The DM2 domain-containing protein from Bacteria poses a problem of mixed chemistry. The site combines aromatic and aliphatic side chains, a pair of helical glycines that leave the backbone exposed, and several lysines and arginines. A binder has to cover the nonpolar surface while accommodating the positive charges beside it.

Target sequence: MANSALNQKLTPSRKLADVLGSSDPVSRAEAVKGLWDYVKKQDLQNPENRREILADDKLRPLFGKDKISMFEVGGIINSNLEGSKKSSGKKAA

The starting design is a helical minibinder of 63 residues: NEDERIRHVIMLIEAFAQILKQGDEDEEFIKDAREWLSWLLEYLAERRGPGAARKILAKALSQ

Predicted complex (target, then binder):
């Protein structure tokens, strides 16, 4: 209810779609879950700091660096969904 | 900026709450997801107070 923006389906970038395994539109929640599923499947949580995700070959283009903190995940997701962070200072899409 | 980061943190709290409500993942997956959720809530509580964090979590879980 309060999070209709969380449930809006948006087109993932190529980099995000590669991680999700599909270029079909997804919500922000679905993108977060898809990334988390991939991270757990590939065991990419940093064992020395479990608040960090390590980038493998597929995540490196998405992250733009070798690791990120958990607090960067939201920004990465928003930057890779079409229209999520739009734009021009209005609520335009 | 901090307001945008807080918005992203809230989005993550809601996403992880949905993951935990599904309940169809294995125990280690759930344990790690709960751990991240707790750290996100701690961050929110430090920035907006523990009452705000509890309200956001309760709302996320009631959906």
């Amino acid at each position: 209810m309060a999070n209709s923006a969380l449930n809006q389906k948006l087109t993932p970038s190529r980099k995000l779609a590669d991680v999700l395994g599909s270029s079909d539109p997804v919500s922000r929640a679905e993108a977060v879950k898809g990334l988390w599923d991939y991270v757990k499947k590939q065991d990419l949580q940093n064992p020395e700091n479990r608040r960090e995700i390590l980038a493998d070959d597929k995540l490196r283009p998405l992250f733009g660096k070798d690791k990120i903190s958990m607090f960067e995940v939201g920004g990465i997701i928003n930057s890779n969904l079409e229209g999520s962070k739009k734009s021009s200072g209005k609520k335009a899409a | 900026n901090e307001d945008e980061r807080i918005r992203h943190v809230i989005m993550l709290i809601e996403a992880f709450a949905q993951i935990l409500k599904q309940g169809d993942e294995d125990e280690e997956f759930i344990k790690d997801a709960r751990e991240w959720l707790s750290w996100l809530l701690e961050y929110l509580a430090e920035r907006r107070g523990p009452g705000a964090a509890r309200k956001i979590l309760a709302k996320a879980l009631s959906q």

All structures and binding changes described here are computed predictions, and none is an experimental observation. Swap positions always refer to the binder, and target residues are labelled as such.

Trial 1 swaps E to A at position 14, in helix 1, where the glutamate only grazes target N3 and L6. The predicted interaction between the target and this variant is essentially unaffected. A14 rests against target L6, and binder M11 picks up target V32. The carboxylate probably contributes little here, and the starting design remains the running best.

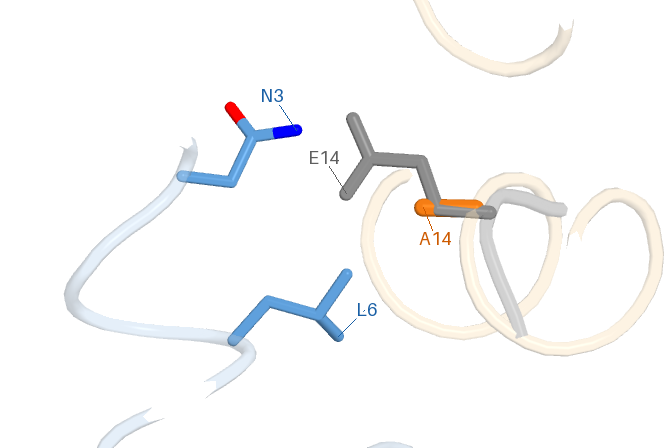
E to A at position 14 near target N3 and L6, with the old side chain in gray, the new one in orange and target residues in blue. The close-ups each come from a single predicted structure, whose polar contacts are dashed; the text goes by what most predictions agree on, which may be fewer bonds.

Trial 2 swaps H to G at position 8. This helix 1 histidine lies on target G74 and G75, and hydrogen bonds to the target's G75 backbone and N78. The change seems to help predicted binding, and the variant becomes the running best. G8 only skims those residues, while binder M11 gains target V32. Removing a bulky ring opposite the target's glycines may let the helix seat better, outweighing the lost hydrogen bonds.

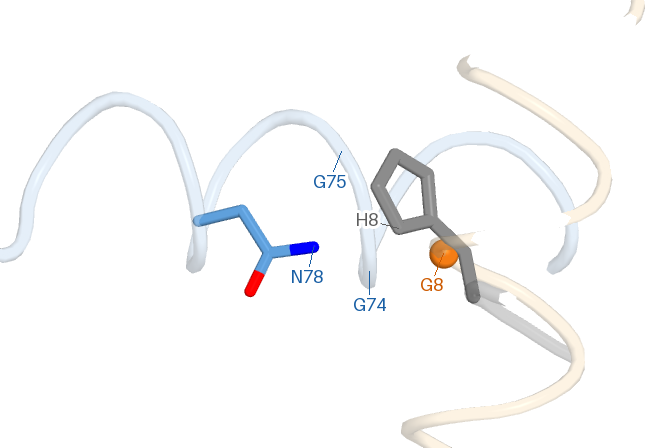
H to G at position 8, with target G74, G75 and N78.

Trial 3 swaps I to F at position 19, further along helix 1, where isoleucine leans on target K33. The predicted effect on binding is positive, and the swap is carried forward. F19 keeps that contact and adds target A29, although binder F16 loses target W36. The larger ring probably covers more nonpolar surface, spanning the alanine and the lysine's hydrocarbon stem.

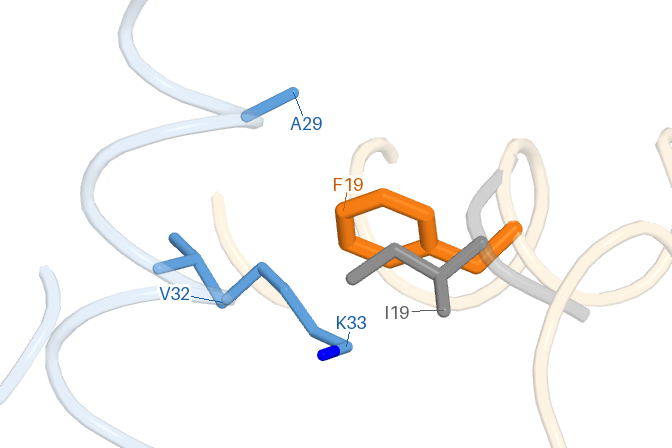
I to F at position 19, with target A29, V32 and K33.

Trial 4 swaps L to N at position 40, a helix 2 residue that sits against target M70 and F71. The modelled interaction is about the same, so the running best keeps leucine. N40 retains target F71 but loses M70. Other binder residues also cover that methionine, which may make the loss tolerable.

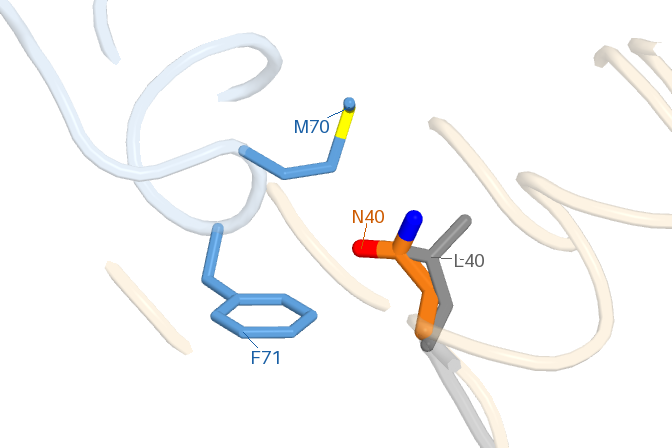
L to N at position 40, with target M70 and F71.

Trial 5 combines L to N at position 12, E to H at position 14 and W to R at position 36. Beforehand, L12 contacts target V32, V73 and G74, E14 hydrogen bonds to target N3, and binder W36 meets target W36, I53 and M70. The combination seems to help in the prediction, and all three swaps enter the running best.

N12 makes only light contact with its neighbors. H14 lies against target M1 and hydrogen bonds to its backbone, and binder M11 reaches that residue too. R36 keeps target W36 and M70. Elsewhere, binder E28 gains target K40, binder F29 and D32 leave target W36, and binder E25 loses its salt bridge to target K33. Engaging the target's N terminus could explain the gain, as could arginine's ability to stack on tryptophan, but no single swap can be credited.

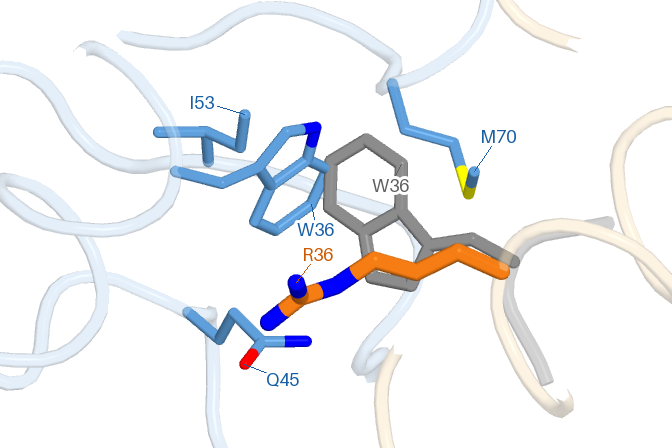
W to R at binder position 36, with target W36, Q45, I53 and M70.

Trial 6 swaps K to R at position 59, in helix 3, which has no lasting contact with the target. The computed effect on binding is neutral, and the swap is not kept. R59 also stays clear of the target and preserves the charge, which probably explains the indifference.

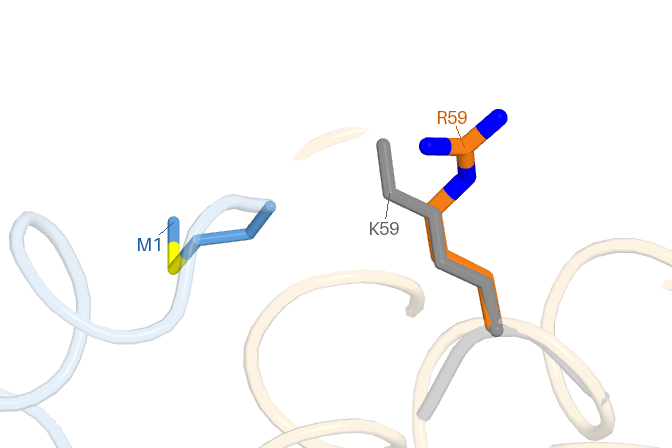
K to R at position 59, with target M1.

Trial 7 swaps M to L at position 11, where the helix 1 methionine nestles among target M1, L6, R28, V32, G74 and I77. The predicted interaction suffers, so methionine stays. L11 holds only target R28 and G74. A shorter, branched side chain apparently cannot reach as far as flexible methionine, despite being hydrophobic too.

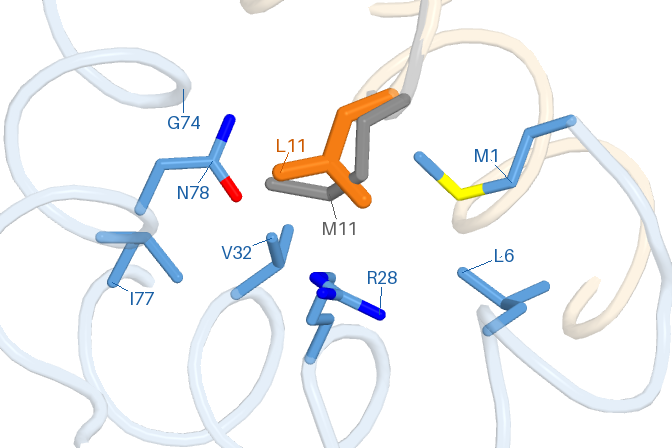
M to L at position 11, with target M1, L6, R28, V32, G74 and I77.

Trial 8 combines W to D at position 39, K to R at position 59 and A to F at position 60. W39, in helix 2, spans target R50, R51, M70 and F71, while the two helix 3 residues are off the interface. These changes seem to hurt predicted binding badly and are discarded. D39 touches target R51 and M70 and forms a salt bridge with the former, while R59 and F60 make no stable contact. Lost aromatic coverage or a disturbed helix 3 could be responsible, and this trial cannot separate them.

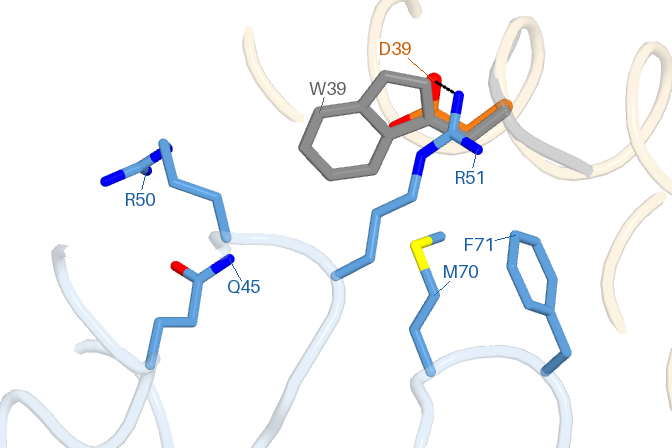
W to D at position 39, with target R50, R51, M70 and F71.

Trial 9 swaps F to L at position 16, D to S at position 32 and R to G at position 36. F16 rests on target V32 and W36, D32 pairs with target K40, and R36 contacts target W36 and M70. The effect on modelled binding is strongly negative, and the running best stands. L16 and S32 touch only target W36, G36 hardly reaches it, and helix 1 lets go of target M1. The smaller side chains probably give up too much packing along with the salt bridge, and glycine may also loosen helix 2.

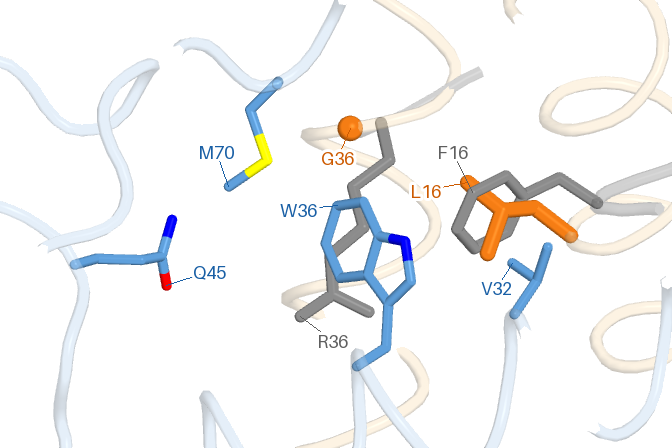
R to G at position 36 and F to L at position 16, with target V32, W36 and M70.

Trial 10 swaps M to L at position 11, F to I at position 19 and W to N at position 39. M11 occupies the patch around target V32 and I77, F19 covers target A29 and K33, and W39 bridges target R50, R51, M70 and F71. The computed interaction suffers greatly, and none of the swaps is kept. L11 retains only target R28 and G74, and I19 only target K33. N39 hydrogen bonds to target R51 and touches M70. The first two replacements have each fared worse on their own than the residues they displace, so the packing losses plausibly add up.

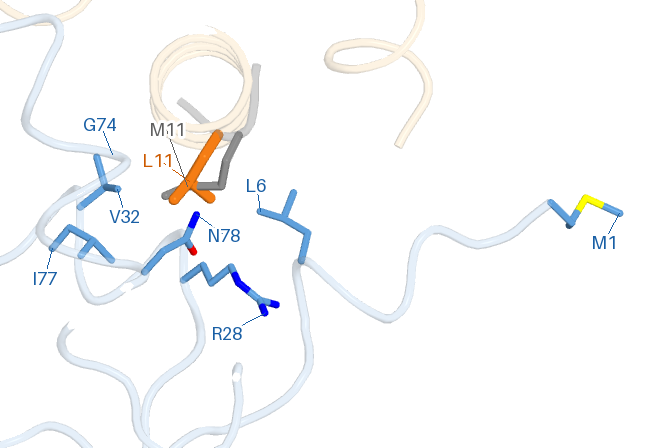
M to L at position 11, with target L6, R28, V32, G74 and I77.

Trial 11 swaps A to F at position 60 alone, at a helix 3 site with no persistent target contact. The change seems to hurt predicted binding severely, so alanine stays. F60 does not engage the target either, and a regained salt bridge between binder E25 and target K33 does not explain the result. The large ring may disrupt the binder's own fold. This swap could be enough to account for trial 8.

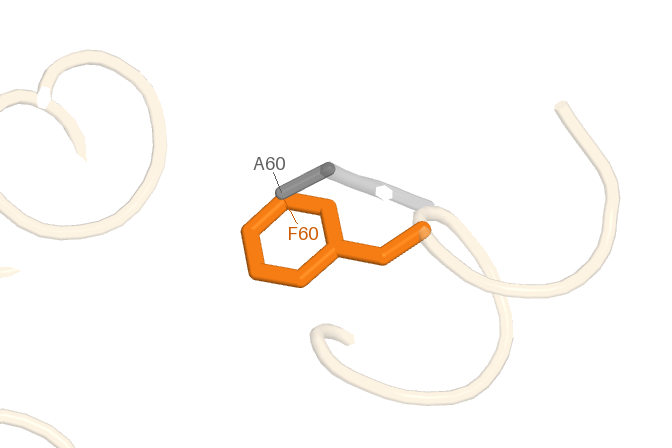
A to F at position 60, with no target residue near enough to draw.

Trial 12 swaps D to E at position 3, near the start of helix 1 and off the interface. The expected effect on binding is neutral, leaving the running best as it is. E3 has the same charge and likewise finds no target partner, so the extra length probably matters little.

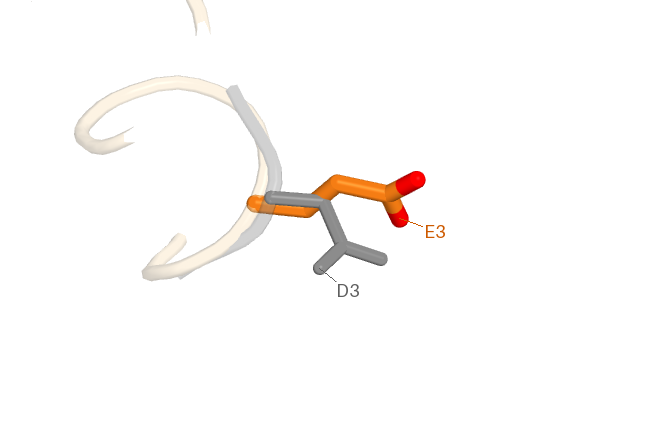
D to E at position 3, with no target residue close enough to show.

Trial 13 swaps F to M at position 16, Q to E at position 18 and W to E at position 39. F16 contacts target V32 and W36, Q18 lies on target L6 and hydrogen bonds to target N7, and W39 covers target R50, R51, M70 and F71. The predicted interaction suffers heavily, and the variant is dropped. M16 and E18 make only glancing contacts. E39 keeps target M70 and F71 and pairs with target R51, but binder E35 loses its salt bridge to target R50. A looser helix 1 is a plausible cause, though each swap's share is unknown.

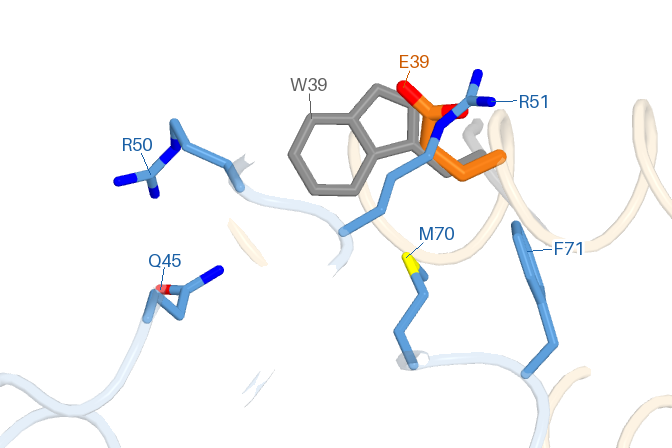
W to E at position 39, with target R50, R51, M70 and F71.

Trial 14 swaps M to W at position 11, N to T at position 12 and A to V at position 15. M11 has its broad contacts, including target M1 and L6, N12 brushes target V32, V73 and G74, and A15 sits on target A29 and V32. The changes seem to hurt computed binding and are not kept. W11 loses target M1 and L6, T12 grazes only target G74, and V15 adds target L6. Binder F16, Q18 and R36 each lose a packing partner, suggesting that the added bulk displaces neighboring parts of the interface.

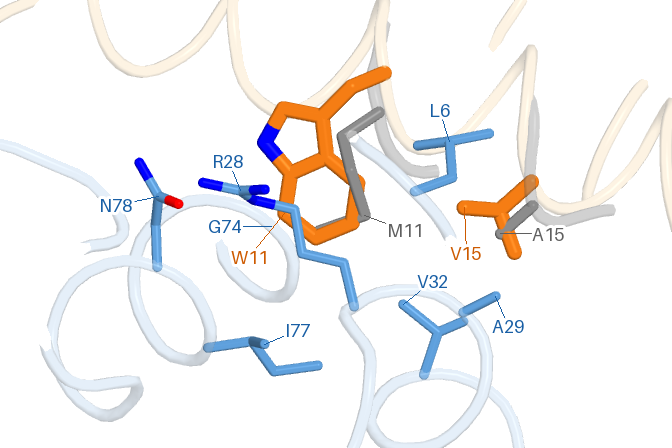
M to W at position 11 and A to V at position 15, with target L6, R28, A29, V32, G74 and I77.

Trial 15 swaps W to D at position 39 alone, removing the ring that covers target R50, R51, M70 and F71. The predicted effect on binding is about neutral, and the running best retains tryptophan. D39 still touches target R51, M70 and F71, and its salt bridge to that arginine may offset the lost bulk. This strengthens the case that position 60 drives the decline in trial 8.

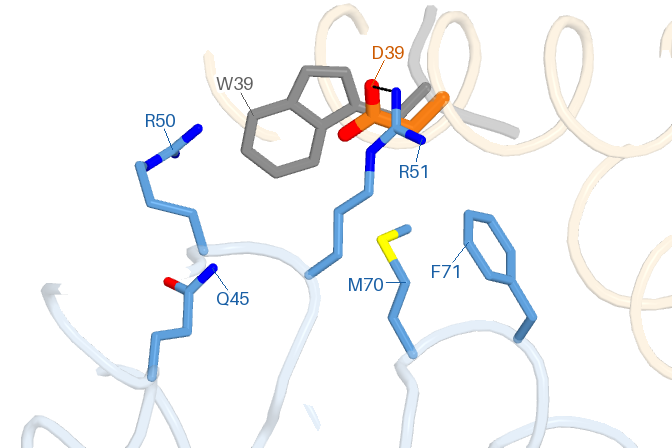
W to D at position 39, with target Q45, R50, R51, M70 and F71.

Trial 16 swaps F to L at position 29, in helix 2, where the ring leans on target K33. The modelled interaction suffers sharply, so phenylalanine stays. L29 contacts target K40 instead, binder R36 sits close to that like charge, and binder M11 and H14 lose target M1. Such scattered changes suggest that the ring helps position both helices.

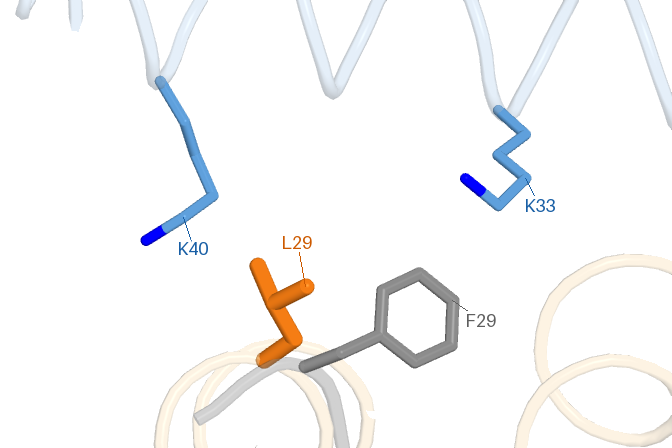
F to L at position 29, with target K33 and K40.

Trial 17 swaps R to D at position 5, G to H at position 8 and Y to F at position 43. R5 grazes target F71 and E72, G8 skims target G74, G75 and N78, and Y43 rests on target F71. Together the changes seem to hurt predicted binding greatly, and they are discarded. D5 loses touch with the target, F43 keeps target F71, and H8 presses on target G74, G75 and N78. Binder M11 loses target I77, and binder A15 loses target V32. Histidine may prop helix 1 away, consistent with trial 2, but the other swaps could contribute.

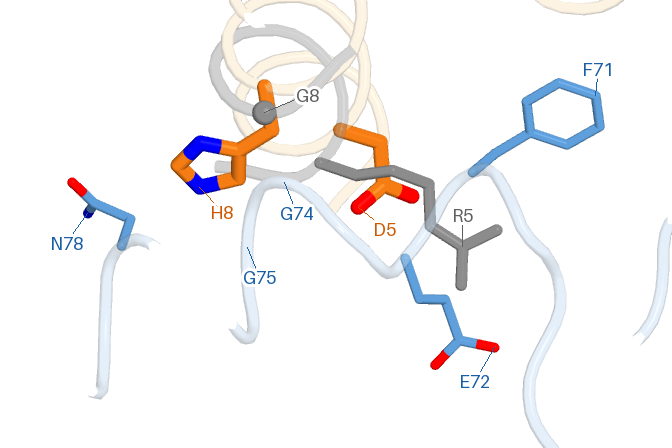
G to H at position 8 and R to D at position 5, with target F71, E72, G74, G75 and N78.

The overall best is the design from trial 5, which is predicted to bind far better than the start and has a confidently modelled interface. It carries H to G at position 8, L to N at position 12, E to H at position 14, I to F at position 19 and W to R at position 36.

Final sequence: NEDERIRGVIMNIHAFAQFLKQGDEDEEFIKDARERLSWLLEYLAERRGPGAARKILAKALSQ

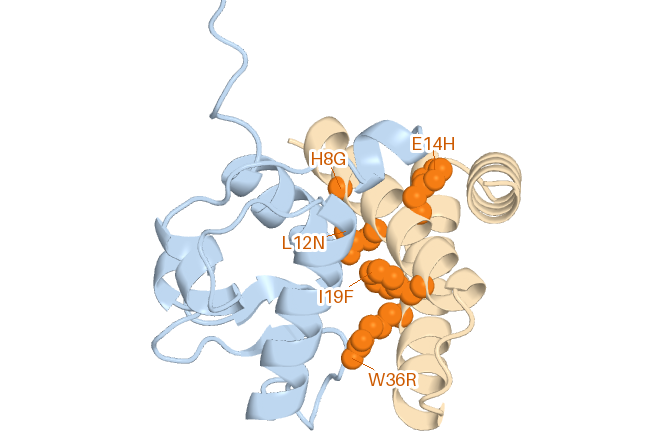
The final complex, with the target in pale blue, the binder in pale orange and side chains that differ from the start as orange spheres.

The predictions favor a closely fitting helix 1: glycine at position 8 opposite the target's glycines, flexible methionine at 11 reaching target V32 and I77, and phenylalanine at 19 over target A29 and K33. Small A15, aromatic F16, polar Q18 and the trio of N12, H14 and R36 belong to the favored arrangement, though their support comes only from combined swaps.

On helix 2, the predictions favor phenylalanine over leucine at position 29. In the best model, binder R36 lies on target W36, binder positions 39, 40 and 43 cover the patch formed by target M70 and F71, and acidic residues at 28, 32, 35 and 42 pair with target K40, R50 and R51. Aspartate at 39 and asparagine at 40 are each tolerated. The changes to avoid are leucine at 11 or 29, a return to histidine at 8, trimming several packing side chains at once, and a bulky ring at 60, even though that position lies off the interface.